The starting design was a 76-residue minibinder, modelled against an N-acetyltransferase domain-containing protein.

Target: MEPILSAADLVVRRYTHADLPQIRQTLIDIHADAYADAMDDEFNQRFPWFVDHWGGNPDFDCVIAWDGDEAVAFAYGAPATPKREWWREHMKAAPKKTRTFSYSELAVRTDYRKMGVAEVVTNALLDERDEDLAVLLVDITHPKVQELYESWGFRKVGERQPFPDSPVYAVMLAELPLK

Starting binder: MDEDELFALFFIYMNGNMDEEEFLKYVKKNYPEYYEVMKKMFKRYGGDFDSFMGMSMEDLNKVFKSLVKEFKKLEQ

This is the structural model for those sequences.
């Protein structure tokens, strides 16, 4: 039996589109900490716009992990557009059940890494979904990240490269609920 | 071409509830200098624009850098 780290003492709360004005700054602050070593200043300056973009999606769904009054991690996503799911081009026939959640973002503050927090927020986000599938993308140059998602029940179903010089992404698919 | 302006146009596409045809009309009216290149971009990469919805910020930022390169190539 593998022990769960002190992440079990965290309180995980769920937030929706309507909550975005109240949590906007919290998401920005976690992201800034998690990506403090980011390579590109434009990357950090654009995250508030991404948060506002997701705020325009009424199906936006988010979880935040709290250590007392300190927000330490988040995960969010939204339902994939039917017939435009990332897995479609990698399967000759659609699976019988096709409702898909797109798992978009995971951020954990630097001081809370390697404590099982990523798994806690991932389970909290996806356990509440009634879709049949979850899908996400992993840069193929990060095989340890791919292995982490595989340990949670995702499998690689294909690759995509949107533009000639862009990264190549593994398309990762899981049946819900995660096993 | 201004990368911030191109990002803002992409953001308008993502958030405007416009399909490709509606967006290209918007570009033709308001940013006519971008229209012909944007039309080429949608013809070549249109399905990939639709898949940007749901990417993480890190992934979208990396993909946007490549989008800018392709836009500049088609501008030439």

Structures and outcomes all came from computation, with no experimental measurement.

The binder's helix 1 lay along target Arg46, Trp49, Phe50 and His53. Helices 3 and 4 both touched the target loop around Phe163, and helix 4 also reached target Phe43, Phe47 and Phe50. The loop joining these two helices made backbone hydrogen bonds to target Ser104. Each round edited the binder and was compared with the parent sequence, the best design up to that point.

## Round 1: positions 3 and 7

With p.Glu3Arg + p.Phe7Leu, predicted binding was far weaker. In helix 1, Glu3 had sat near the like charge of target Glu42, and Phe7 had rested against target Arg46, Trp49 and Phe50. Arginine might have relieved that repulsion, but the variant could not be placed reliably, so its contacts offered no explanation. The parent stayed.

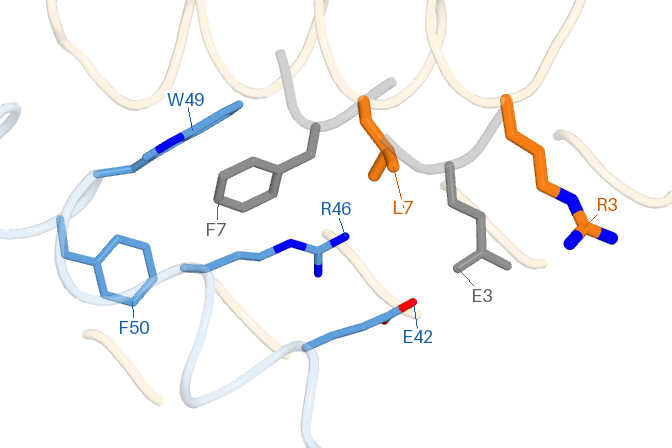
The p.Glu3Arg + p.Phe7Leu variant laid onto the earlier pose near target Glu42, Arg46, Trp49 and Phe50, with old side chains gray, new ones orange and target residues blue. In every panel, a dashed line is a polar contact in that particular model; the description keeps to bonds found in a majority of the models.

## Round 2: positions 8 and 11

The pair p.Ala8Glu + p.Phe11Met came out ahead in the prediction and became the parent. Ala8 had made no lasting contact, whereas the longer glutamate reached target Trp49. Flexible Met11 kept target His53 and exchanged Trp49 for Phe50, which binder Phe7 released. Helix 1 may have fitted this aromatic surface better, though neither edit was tested alone.

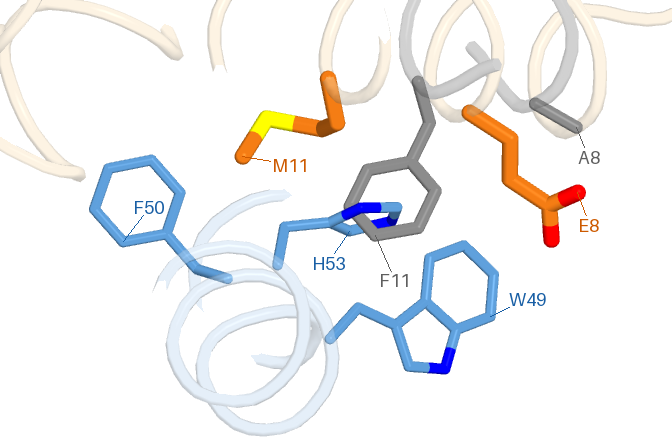
Edits p.Ala8Glu + p.Phe11Met beside target Trp49, Phe50 and His53.

## Round 3: positions 7 and 69

The edits p.Phe7Leu + p.Lys69Arg were predicted to boost binding and were carried forward. The smaller Leu7 kept target Trp49 but lost Arg46. In helix 4, Arg69 preserved lysine's salt bridge to target Asp165. Elsewhere, binder Asp48 gained a salt bridge to target Arg160, and binder Leu60 reached target Trp54. Leucine at 7 was thus acceptable here, suggesting that round 1 reflected Arg3 or the different background.

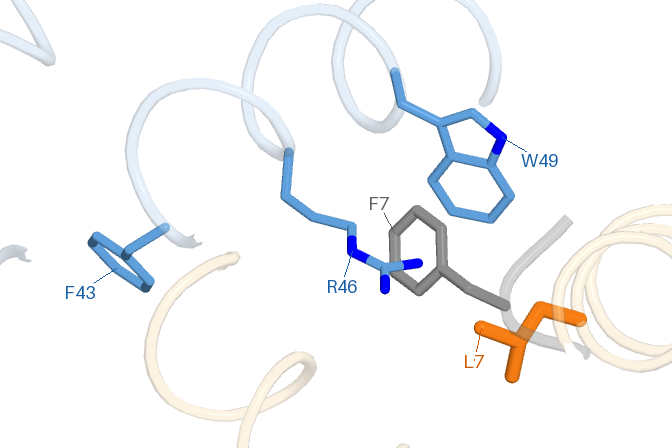
Edit p.Phe7Leu near target Phe43, Arg46 and Trp49.

## Round 4: positions 55 and 58

For p.Met55Tyr + p.Glu58Ile, the modelled interaction got much weaker, and the parent was retained. Met55, in the connecting loop, had nestled against target Leu137 and Tyr169, while Glu58 in helix 4 had touched target Phe43. No trustworthy pose emerged. A rigid ring may have fitted poorly where methionine could bend, but the isoleucine could also have been responsible.

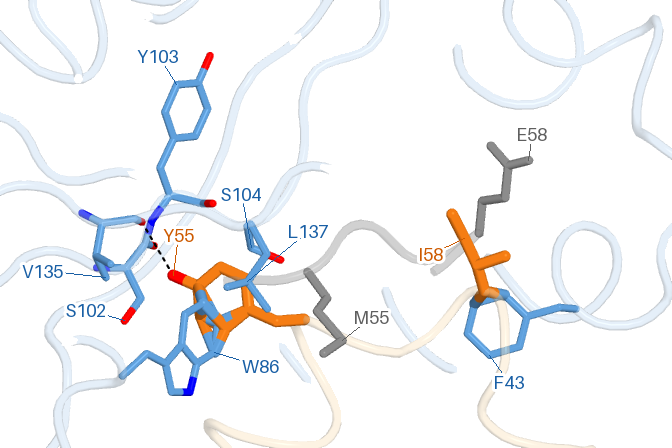
Edits p.Met55Tyr + p.Glu58Ile among target Phe43, Trp86, Ser104, Val135 and Leu137.

## Round 5: positions 54 and 61

The variant p.Gly54Ala + p.Asn61Trp was expected to be a stronger binder and became the parent. In the loop, Ala54 kept glycine's backbone hydrogen bond to target Leu137 and added packing against Val135, Leu136 and Leu137. In helix 4, Asn61 had touched only target Phe43; tryptophan spread across Glu42, Phe43, Arg46 and Phe50 and hydrogen-bonded to Asp40. Both edits plausibly buried more nonpolar surface, although binder Leu60 lost contacts.

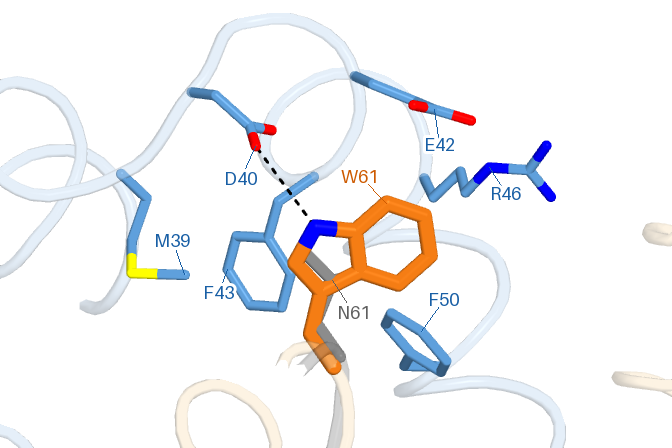
Edit p.Asn61Trp against target Asp40, Glu42, Phe43, Arg46 and Phe50.

## Round 6: positions 57 and 69

Predicted binding barely moved with p.Met57Val + p.Arg69Tyr, so the parent stood. The shorter Val57 lost target Trp54 but retained Phe43, Phe47, Phe50 and the backbone hydrogen bond to Glu105. Tyr69 only grazed target Asp165, giving up the salt bridge. New hydrogen bonds from binder Glu8 to target Trp49 and His53 may have compensated.

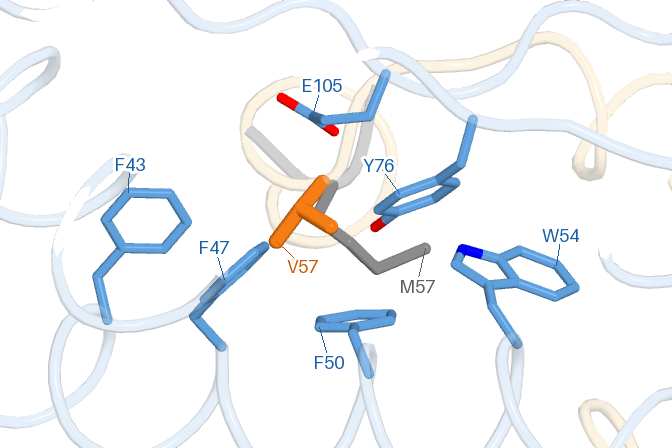
Edit p.Met57Val among target Phe43, Phe47, Phe50, Trp54, Tyr76 and Glu105.

## Round 7: positions 13 and 51

The combination p.Tyr13Glu + p.Ser51Ala came out behind in the prediction and was dropped. Tyr13 in helix 1 had both packed against and hydrogen-bonded to target Arg84; glutamate offered only a salt bridge, perhaps a poor exchange. In helix 3, Ala51 touched target Trp86 as serine had, but lacked its hydroxyl.

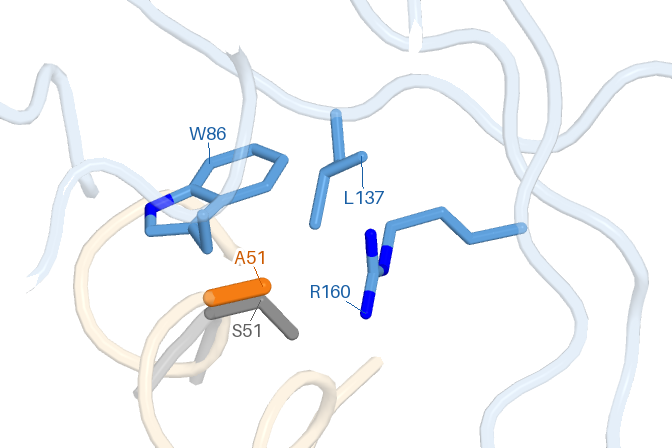
Edit p.Ser51Ala near target Trp86, Leu137 and Arg160.

## Round 8: positions 47 and 58

Predicted binding was stronger with p.Gly47Ser + p.Glu58Tyr, which became the parent. Gly47 had hydrogen-bonded to target Arg160 through its backbone; serine bonded through its side chain and may also have steadied helix 3. Tyr58 kept target Phe43 but lost glutamate's contacts with His31, Tyr35 and Met39. It also removed a negative charge near target Glu105, a relief that may have outweighed those losses.

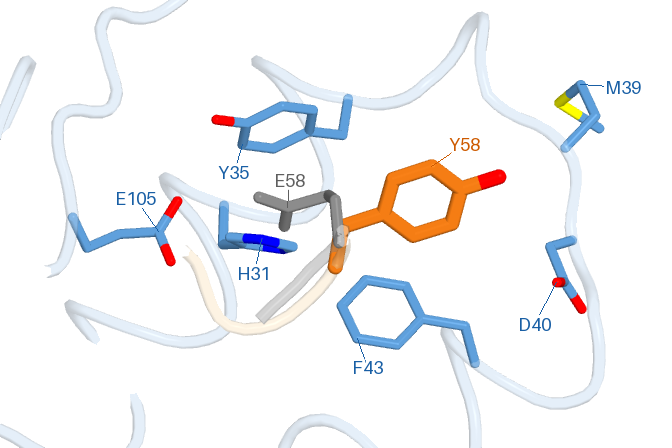
Edit p.Glu58Tyr near target His31, Tyr35, Met39, Phe43 and Glu105.

## Round 9: positions 51 and 63

Together, p.Ser51Ala + p.Val63Ala were predicted to diminish binding and were not kept. Ala51 again retained target Trp86. Val63 in helix 4 had sat against target Pro162, Phe163 and Tyr169, whereas alanine scarcely reached Phe163, and binder Met55, Lys62 and Ser66 also lost contacts. A cavity was a plausible cause, although Ala51 had now appeared in both this setback and round 7.

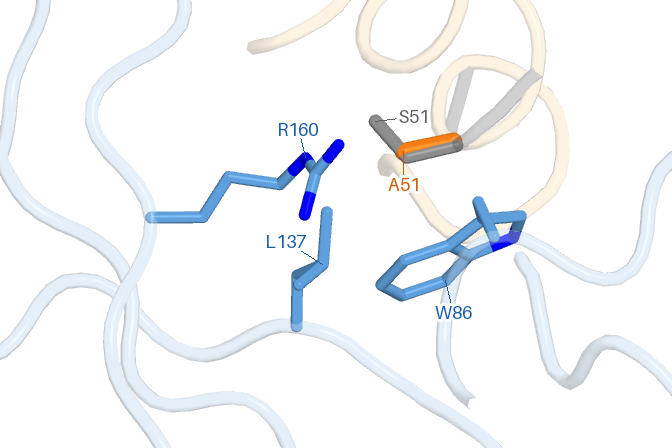
Edit p.Ser51Ala beside target Trp86, Leu137 and Arg160.

## Round 10: positions 45 and 55

The variant p.Tyr45Pro + p.Met55Val was expected to be a far weaker binder, leaving the parent in place. Pro45 lost tyrosine's contact with target Phe163 and, lacking a backbone NH, may have distorted helix 3. Val55 held target Leu137 but no longer reached Tyr169. Together with round 4, this hinted that methionine's flexible length mattered.

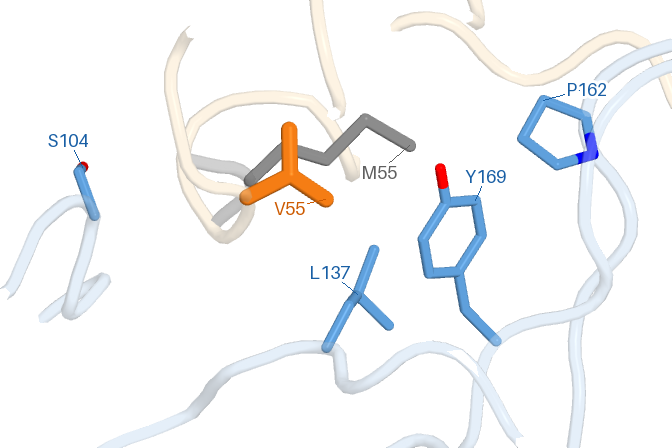
Edit p.Met55Val near target Ser104, Leu137, Pro162 and Tyr169.

## Round 11: positions 8 and 45

With p.Glu8Leu + p.Tyr45Asn, the prediction was essentially level, and the parent remained. Leu8 lost glutamate's hydrogen bond to target His53 and only brushed it and Trp49. Asn45 still touched target Phe163 and added a hydrogen bond to the Pro162 backbone, perhaps offsetting the departure of binder Phe49 and Phe52 from Phe163. Position 45 apparently did not require a ring.

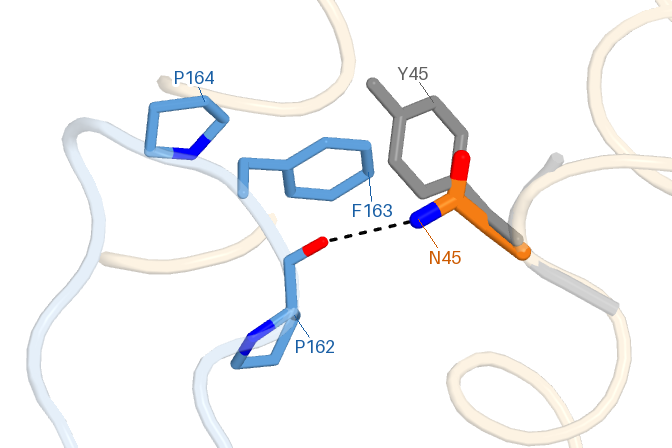
Edit p.Tyr45Asn beside target Pro162, Phe163 and Pro164.

## Round 12: positions 49 and 52

The modelled interaction got weaker with p.Phe49Tyr + p.Phe52Ser, so both edits were discarded. Both helix 3 phenylalanines had leaned on target Phe163. Tyr49 still did, while Ser52 hydrogen-bonded to target Trp86 instead. Introducing hydroxyls into this nonpolar cluster may have been costly, and helix 1 contacts also shifted.

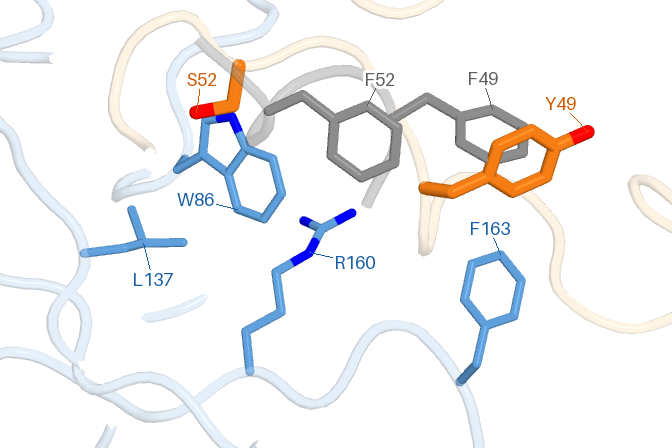
Edits p.Phe49Tyr + p.Phe52Ser near target Trp86, Leu137, Arg160 and Phe163.

## Round 13: positions 45 and 49

The pair p.Tyr45Glu + p.Phe49Met came out far behind in the prediction and was set aside. Glu45 kept tyrosine's contact with target Phe163 but put a charge against that nonpolar ring, and Met49 lost touch with it. Binder Asp19 also lost its salt bridge to target Lys83. Since round 11 had tolerated lost packing here, the charge or disturbed helix 3 folding may have contributed.

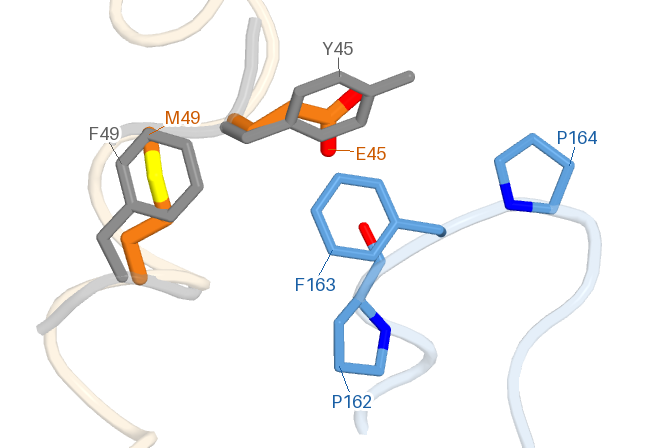
Edits p.Tyr45Glu + p.Phe49Met beside target Pro162, Phe163 and Pro164.

## Round 14: positions 47 and 53

The edits p.Ser47Lys + p.Met53Asn left predicted binding about the same and were not adopted. Lys47 traded serine's hydrogen bond with target Arg160 for a salt bridge to Glu89. In the loop, Asn53 lost methionine's contact with target Ser102 but kept Trp54 and the backbone hydrogen bond to Ser104, which may have mattered more than the side chain.

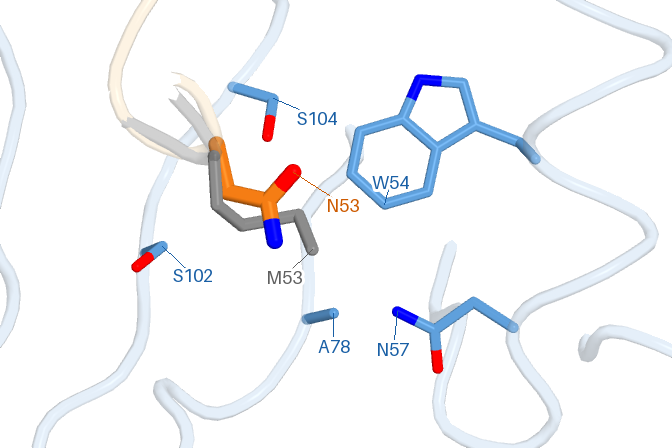
Edit p.Met53Asn near target Trp54, Asn57, Ala78, Ser102 and Ser104.

## Round 15: positions 52 and 61

The modelled interaction held roughly steady with p.Phe52Ala + p.Trp61Tyr, and the parent was kept. Ala52 lost target Phe163, which binder Met41 now touched. Tyr61 covered the same target residues as tryptophan and hydrogen-bonded to Glu42 and Arg46. Either ring seemed adequate, and losing Phe52 alone probably did not explain round 12.

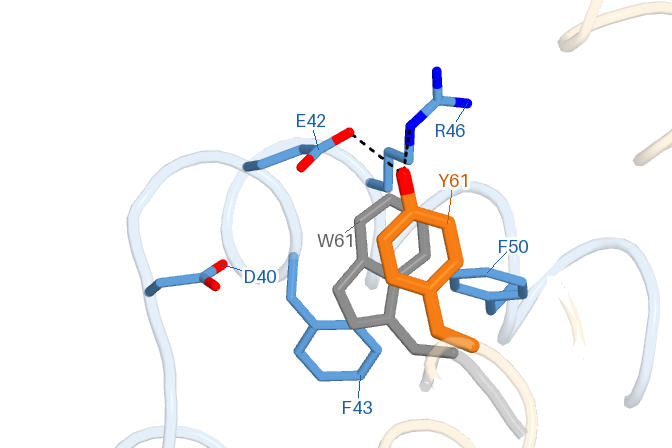
Edit p.Trp61Tyr against target Asp40, Glu42, Phe43, Arg46 and Phe50.

## What the predictions favored

The best design arose in round 8 and carried p.Phe7Leu + p.Ala8Glu + p.Phe11Met + p.Gly47Ser + p.Gly54Ala + p.Glu58Tyr + p.Asn61Trp + p.Lys69Arg. It was expected to be a far stronger binder than the start, with a confidently modelled interface.

Final binder: MDEDELLELFMIYMNGNMDEEEFLKYVKKNYPEYYEVMKKMFKRYGSDFDSFMAMSMYDLWKVFKSLVREFKKLEQ

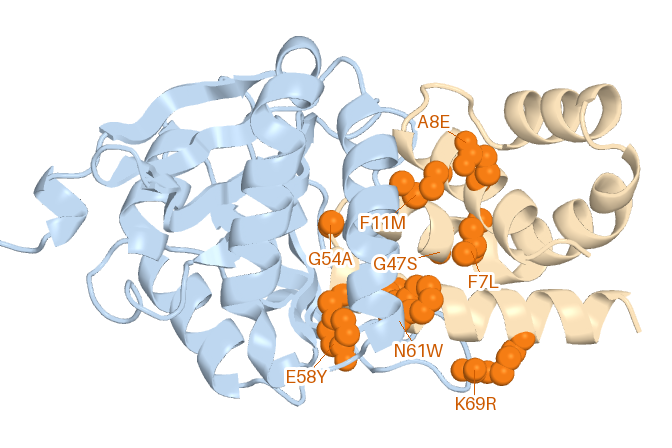
The final complex, with the target pale blue, the binder pale orange and side chains differing from the start as orange spheres.

Because edits came in pairs, individual preferences remained inferences. The predictions favored covering the target's Phe43–Phe50 surface with a nonpolar residue at binder position 57, a large aromatic at 61 and tyrosine at 58, clear of charge repulsion from target Glu105. Binder Leu7 and Met11 suited target Trp49 and His53. The connecting loop did best with backbone bonds to target Ser104 and Leu137, a small alanine at 54 and flexible methionine at 55. Around target Phe163, the predictions favored binder Phe49, Val63 and tyrosine or asparagine at 45, while positions 8, 47, 52, 53 and 69 allowed some variety.

Changes to avoid, each seen only alongside another edit, were proline or glutamate at binder position 45, replacement of Phe49 or Met55, alanine at 51 or 63, serine at 52, isoleucine at 58, glutamate at 13 and arginine at 3.